User: What surface does this minibinder cover on its target, an antitoxin SocA-like Panacea domain-containing protein from Sutterellaceae?

Target sequence: MTACEKAIRYLLAKMDEESGDVMTLPVLQKLLYYSQGFSLTMTGKPLFEEDFEVWQMGPVIPALFEKYGKEPGFRILNSSETGDPGLTADEKEGLDQVYLVYGQFSGWKLRDLVLADPLIAGAPIPSVIPKAAMRDAFLARLEVSGAYEADF

Starting binder: MKSFSNKNISESLLFLIGVLLFLIKRGQEDVVKKLLDSYLKRNKDKKEEVRKFFEDVILEVDDEETVKKFLEVLKSR

The predicted pose of the binder on its target:
Amino acid sequence: MTACEKAIRYLLAKMDEESGDVMTLPVLQKLLYYSQGFSLTMTGKPLFEEDFEVWQMGPVIPALFEKYGKEPGFRILNSSETGDPGLTADEKEGLDQVYLVYGQFSGWKLRDLVLADPLIAGAPIPSVIPKAAMRDAFLARLEVSGAYEADF
Amino acid sequence: MKSFSNKNISESLLFLIGVLLFLIKRGQEDVVKKLLDSYLKRNKDKKEEVRKFFEDVILEVDDEETVKKFLEVLKSR
Repeated sequence: MTACEKAIRYLLAKMDEESGDVMTLPVLQKLLYYSQGFSLTMTGKPLFEEDFEVWQMGPVIPALFEKYGKEPGFRILNSSETGDPGLTADEKEGLDQVYLVYGQFSGWKLRDLVLADPLIAGAPIPSVIPKAAMRDAFLARLEVSGAYEADF
Repeated sequence: MKSFSNKNISESLLFLIGVLLFLIKRGQEDVVKKLLDSYLKRNKDKKEEVRKFFEDVILEVDDEETVKKFLEVLKSR
């Protein structure tokens, strides 16, 4: 499994455990977006290598439409898996915090959040979001809140 | 965490909450204090409202150790 596939499996399991709701691709893409931003700022490393692109509906990893875009309503049907996907403790902790903060929102609220995101709102459609631009944009959120620049 | 969905919270504040929780779990309380101090200083006219907000948010976290550590840091500010 790629690092992106491991993160997806973790988030699917988390949603199933926490709410029992079925994950959809639009929601998954947005949770992955925040998870990557969190990883880039808090660990200095990407959680996964895939880049996001700016599309009309917000940030997307295009390859995920090829993998998960076939189900009605873009539902992602979770399969039963019993093994550890191989994420580190720091990766799991980052995913847990992102899910805690952002996973509570409806798909509509998540859509509103990403479309208002300065990194997304001003970008050409389509365009690739470089990881460095993601890191800088997410760090700036700490600076806008009055937070100290991170030395992590 | 129902408190997030019922409030008109900025993206910057949402991200900050995630960062603070992560840092508390890693034992980086000094960094958490600095981030909270910076945020409170920028919002000095609303300090009690801000403290109440963070208290309400952290009490929704299902990890007693994280909650205790955060509340101790918050009370010292």

Model: It covers a largely helical, hydrophobic patch that includes target F38, M42, V101, Y102 and L142, bordered by charged D90, E93 and R141. The binder's first helix lies across it, and its N-terminal loop reaches target Q104. All structures and binding outcomes here are computed, not measured.

User: Binder F15 packs against target F38, T41, F138, R141 and L142. Does F15→M hurt or help binding?

Model: It hurts predicted binding, and the mutant has no reliable placement on the target. Flexible methionine probably fills this pocket less well than a broad ring.

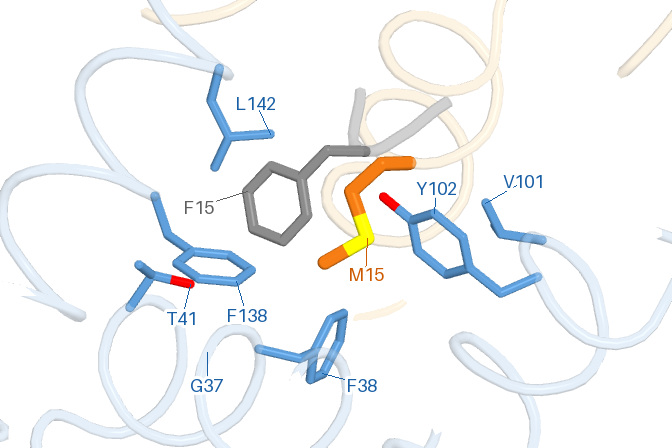
F15→M beside target F38, T41 and F138, with the old side chain gray, the new one orange and target residues blue. These views use one predicted model apiece and draw its polar contacts as dashes; a bond that most other predictions lack is treated as absent in the text.

User: Binder F4 touches target V101 and Q104, with a backbone hydrogen bond to Q104. Does F4→L gain or lose affinity?

Model: It gains a great deal of predicted affinity and becomes the best design so far. Leucine keeps both neighbors but loses that bond, while binder F15 gains a backbone hydrogen bond to target Y102. The smaller side chain may let the helix settle better.

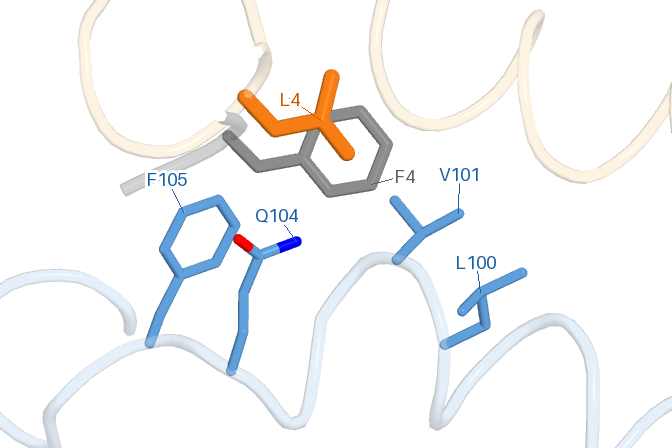
F4→L near target V101 and Q104.

User: Binder L14 sits against target V101, Y102, F105 and L113, and V19 against target M42 and L142. Would L14→F with V19→I bind better or worse than the best design so far?

Model: Far worse, by prediction, with no dependable docking. Both substitutions add bulk at packed sites, so either could cause crowding.

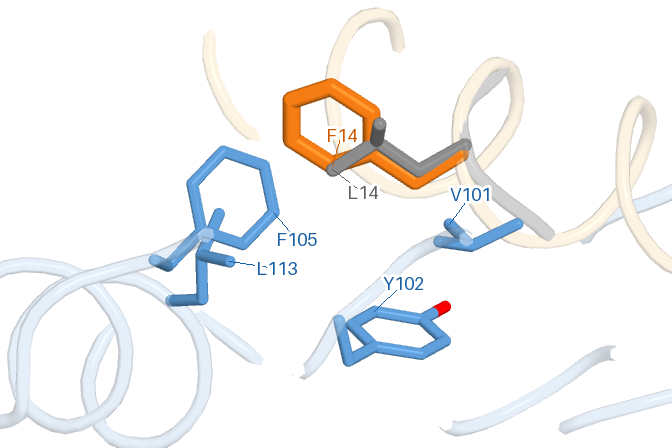
L14→F among target V101, Y102, F105 and L113.

User: Binder N8 grazes target K109, and F22 rests on target F38, M42, E93 and G94. Does N8→Q with F22→L hurt or help?

Model: Neither; predicted binding is about the same, so the pair is not kept. The binder shifts, Q8 makes no lasting contact, and L22 trades target G94 for Q97. Leucine still covers target F38 and M42, which may be enough.

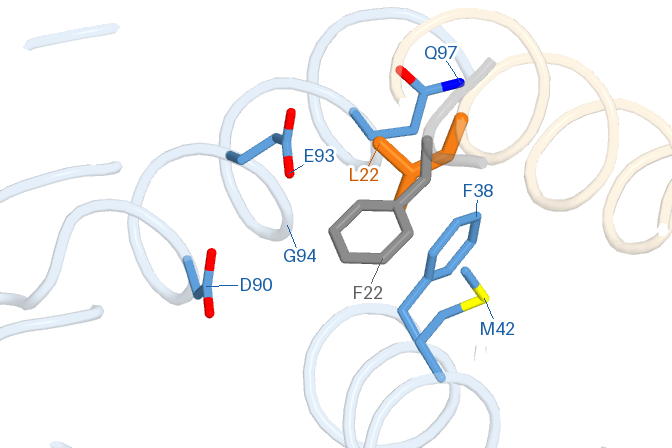
F22→L beside target F38, M42 and Q97.

User: Binder L13 has no stable target contact. Does L13→W gain or lose affinity?

Model: It loses predicted affinity. Tryptophan finds no contact either, while binder M1 leaves target L100 and Q104, and binder E11 loses its hydrogen bond to target Y102. The bulk may disturb the binder's own packing.

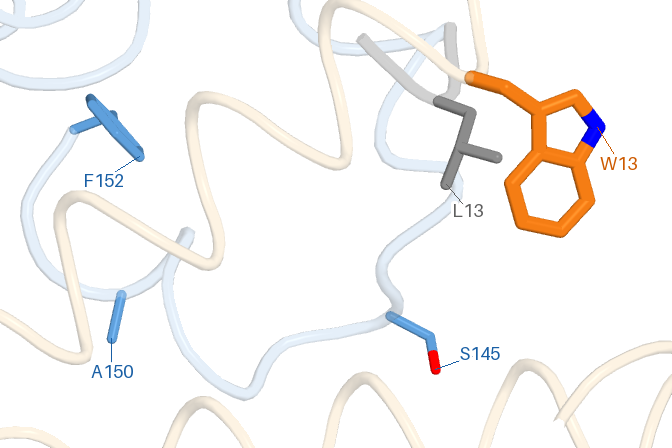
L13→W with target S145, A150 and F152.

User: Would L13→A, at the same site, bind better or worse?

Model: Far worse in the prediction. Alanine also stays clear of the target, and binder L4 comes off target V101. Since both larger and smaller side chains do worse, leucine plausibly supports the binder's shape.

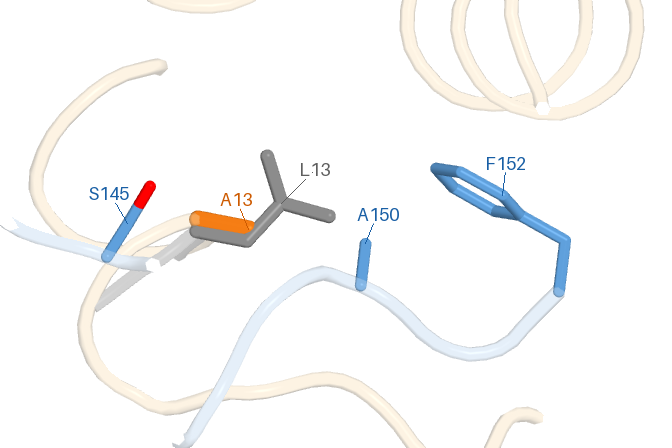
L13→A with target S145, A150 and F152.

User: Binder K25 forms a salt bridge with target E93, while K46 has no persistent contact. Does K25→E with K46→E hurt or help?

Model: It hurts predicted binding badly, leaving the binder's position uncertain. Repulsion between binder E25 and target E93 is a likely cause, though K46→E may contribute.

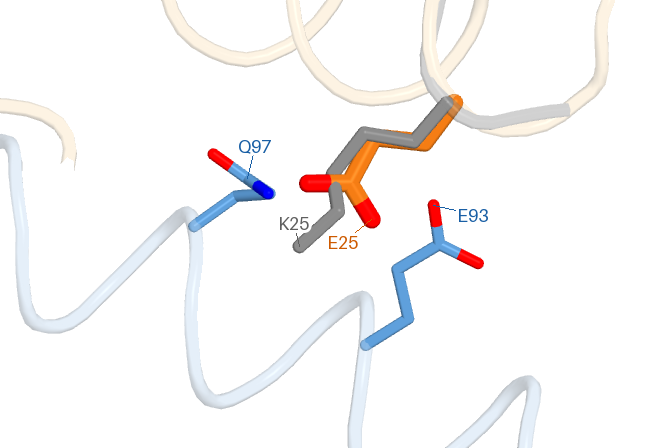
K25→E near target E93 and Q97.

User: Binder K7 has no regular contact, and R26 forms a salt bridge with target D90. Does K7→N with R26→Q gain or lose affinity?

Model: It loses much predicted affinity. N7 stays unengaged and Q26 only brushes target D90. Losing the charge pair probably matters, but neither substitution is tested alone.

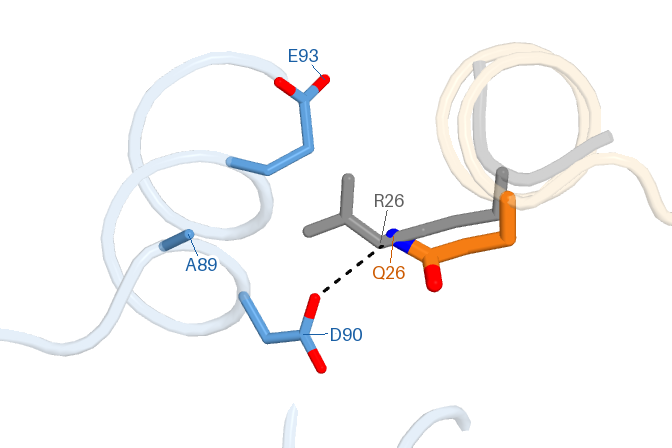
R26→Q near target D90 and E93.

User: Binder M1 packs against target L100 and bonds to Q104 through its backbone. Binder E11 touches target Y34, hydrogen-bonds to Y102 and forms a salt bridge with R141. Would M1→G with E11→R bind better or worse?

Model: Far worse, as modelled, and no convincing complex emerges. Glycine removes a hydrophobic side chain, and arginine brings like charge toward target R141. Either could be responsible.

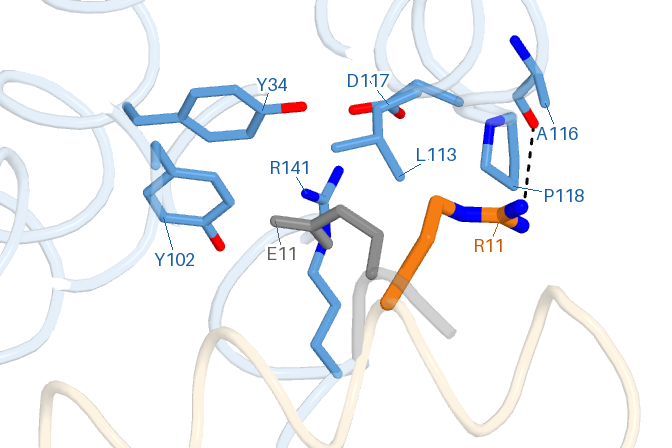
E11→R near target Y34, Y102 and R141.

User: Binder F53, in the third helix, keeps no hold on the target. Does F53→W hurt or help?

Model: It hurts predicted binding greatly. W53 makes no steady contact, and binder L4 loses target V101. The contacts do little to explain so large a drop.

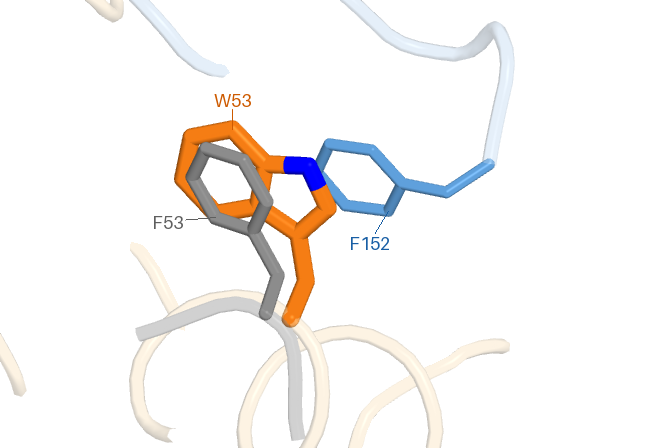
F53→W with target F152.

User: Binder G18 only skims target F38, Q97 and V101, while F22 lies on target F38, M42, E93 and G94. Does G18→A with F22→Y gain or lose affinity?

Model: It gains predicted affinity and becomes the best design so far. A18 packs against target F38 and V101, Y22 adds a hydrogen bond to target D90, and binder L21 reaches target Q97. Alanine may fill a small gap and steady the helix while the tyrosine hydroxyl suits the acidic rim, but their shares cannot be separated.

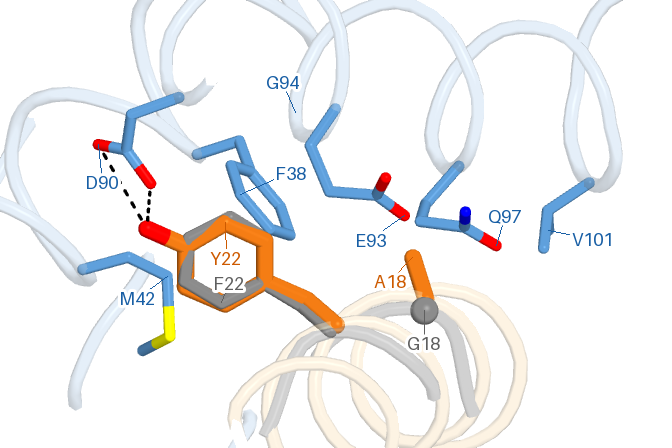
G18→A and F22→Y beside target F38, D90 and V101.

User: Binder K7 is still free and R26 still pairs with target D90. Would K7→D with R26→H bind better or worse?

Model: Far worse, according to the prediction. The binder shifts, D7 stays unengaged, and H26 hydrogen-bonds to target E93 instead. Shorter, mostly neutral histidine seems a poor replacement for the salt bridge, although position 7 changes too.

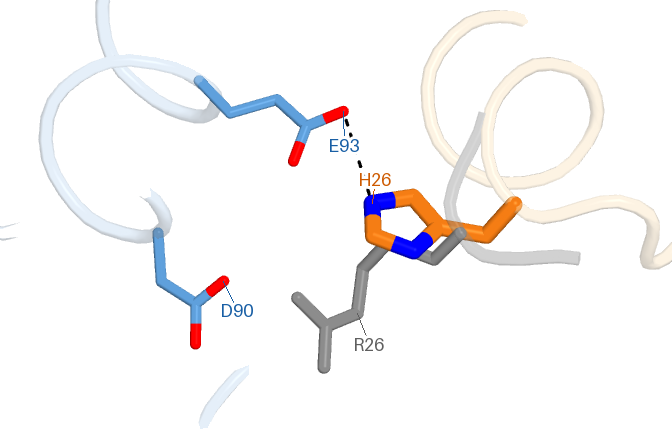
R26→H near target D90 and E93.

User: Binder K25 packs against target E93 and pairs with its charge. Does K25→P hurt or help?

Model: It hurts predicted binding severely. Proline hardly reaches target E93, and binder Y22 loses its bond to target D90. Besides removing the charge, proline probably distorts the helix.

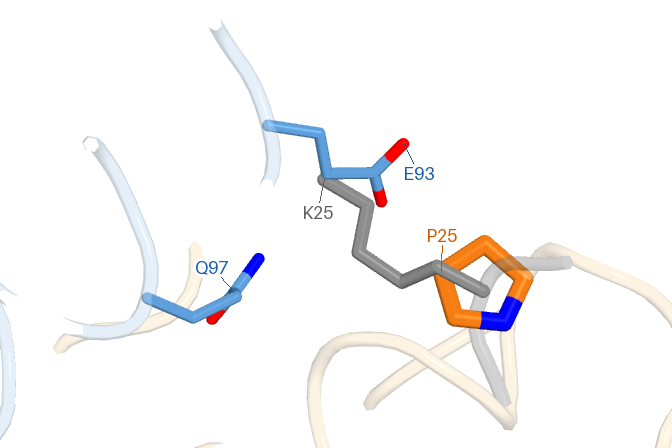
K25→P near target E93 and Q97.

User: Binder A18 fits against target F38 and V101, and L23 lightly touches target M42. Does A18→T with L23→V gain or lose affinity?

Model: It loses predicted affinity. T18 keeps target F38 but swaps V101 for Q97 and V98, V23 remains marginal, and binder Y22 loses its bond to target D90. Both new residues are beta-branched, which may suit this helix poorly.

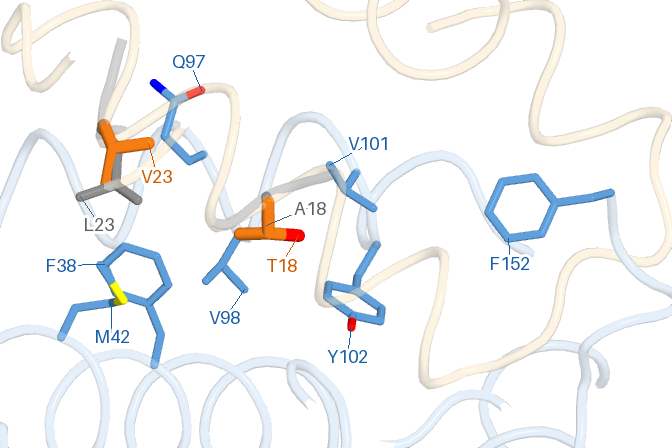
A18→T and L23→V with target F38, M42, Q97 and V98.

User: Binder F15 now contacts target G37, F38, T41, F138, R141 and L142, with a backbone bond to Y102. Would F15→L bind better or worse?

Model: The prediction is far worse. Leucine keeps only target F138, R141 and L142. As with methionine, it appears that a hydrophobic chain cannot stand in for a ring spanning the pocket.

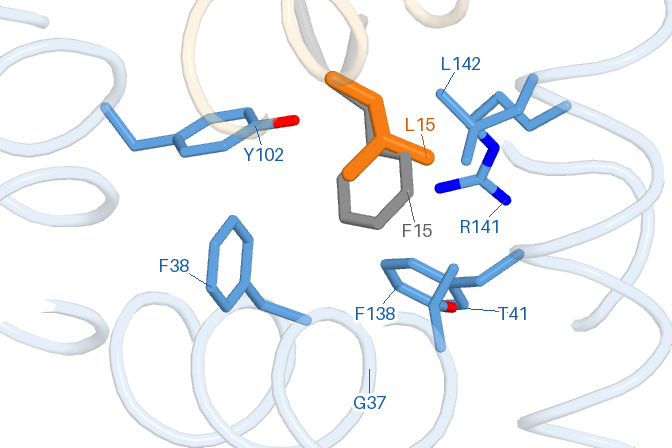
F15→L among target F38, T41, F138 and L142.

User: Binder S12 touches target R141, and Y22 covers target F38, M42, E93 and G94 while bonding to D90. Does S12→A with Y22→E hurt or help?

Model: It hurts predicted binding. A12 keeps its contact, but E22 loses target D90 and puts negative charge near target E93, whose salt bridge with binder K25 disappears. Repulsion is the likelier explanation, though it is not isolated.

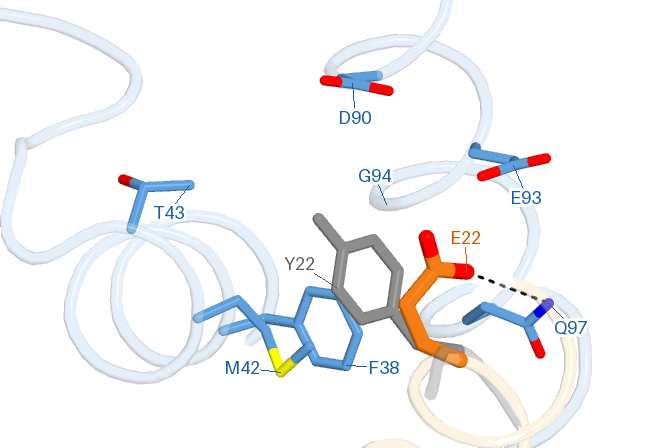
Y22→E near target F38, M42, D90 and E93.

User: Binder S5 just brushes target Q104 and F105, and Q28 has no lasting contact. Does S5→Q with Q28→K gain or lose affinity?

Model: It gains predicted affinity and becomes the best design so far. Q5 hydrogen-bonds to target Q104, K28 stays unengaged, and binder V31 packs against target F152. Glutamine's reach may secure the loop, though the lysine could also contribute.

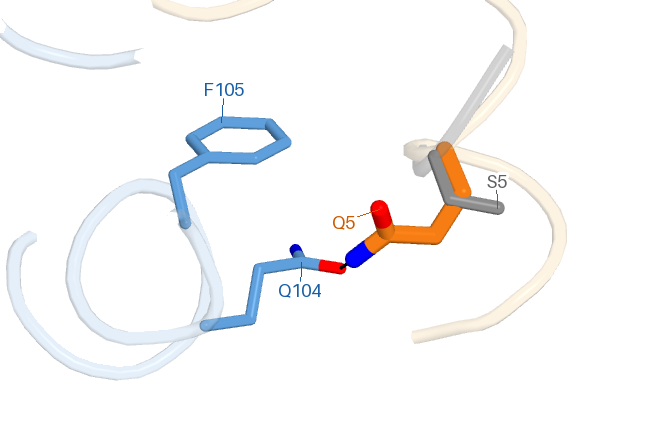
S5→Q near target Q104 and F105.

User: Binder M1 still holds target L100 and Q104, and binder S38 grazes target E143. Would M1→E with S38→K bind better or worse?

Model: Far worse, as computed. E1 lets go of the target, K38 only skims target E143, V144 and S145, and binder Q5 loses its hydrogen bond. The loop may loosen without methionine, but the two effects are entangled.

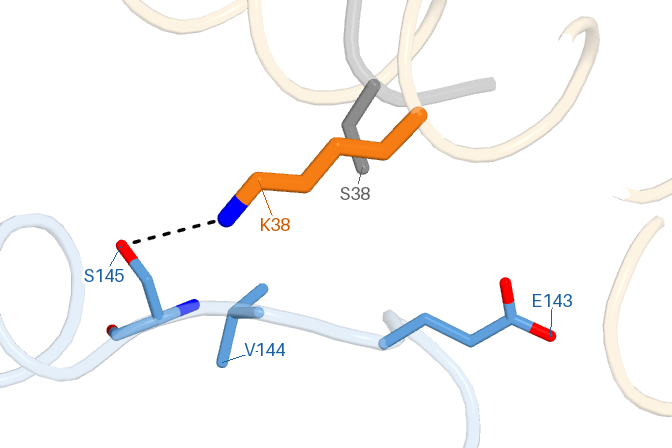
S38→K near target E143, V144 and S145.

User: Which design comes out best overall?

Model: The one carrying F4→L, S5→Q, G18→A, F22→Y and Q28→K. It is predicted to bind far better than the start, with a confidently modelled interface.

Final binder: MKSLQNKNISESLLFLIAVLLYLIKRGKEDVVKKLLDSYLKRNKDKKEEVRKFFEDVILEVDDEETVKKFLEVLKSR

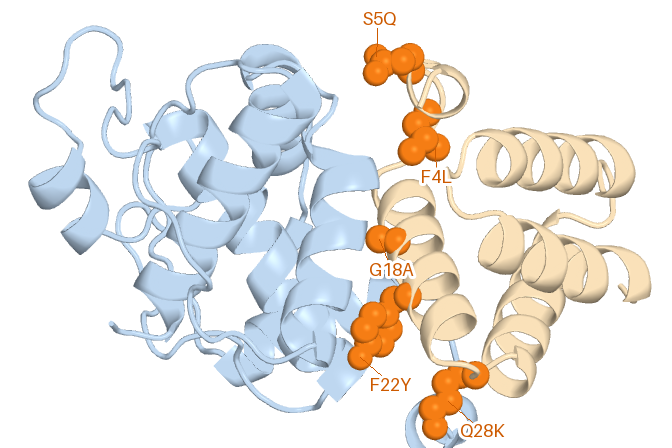
The final complex, with the target pale blue, the binder pale orange and side chains that differ from the start as orange spheres.

User: What does this target want from a binder?

Model: The predictions favor a hydrophobic helix face with matched charges at its edges. The clearest preferences are phenylalanine at binder position 15, between target F38 and F138, leucine at 4 against target V101, and leucine at 13, probably for the binder's own shape.

Evidence from paired substitutions favors keeping binder L14 and V19, with small alanine at 18 and an uncharged, bulky side chain at 22. Tyrosine serves there, although its bond to target D90 is not evident in the final model. In the loop, binder M1 and Q5 hold target L100 and Q104. At the rim, the predictions favor acidic binder E11 opposite target R141, and basic binder K25 and R26 opposite target E93 and D90.

They disfavor like charges across the interface, proline within the main helix, and resizing binder L13 or enlarging F53, even though neither steadily touches the target.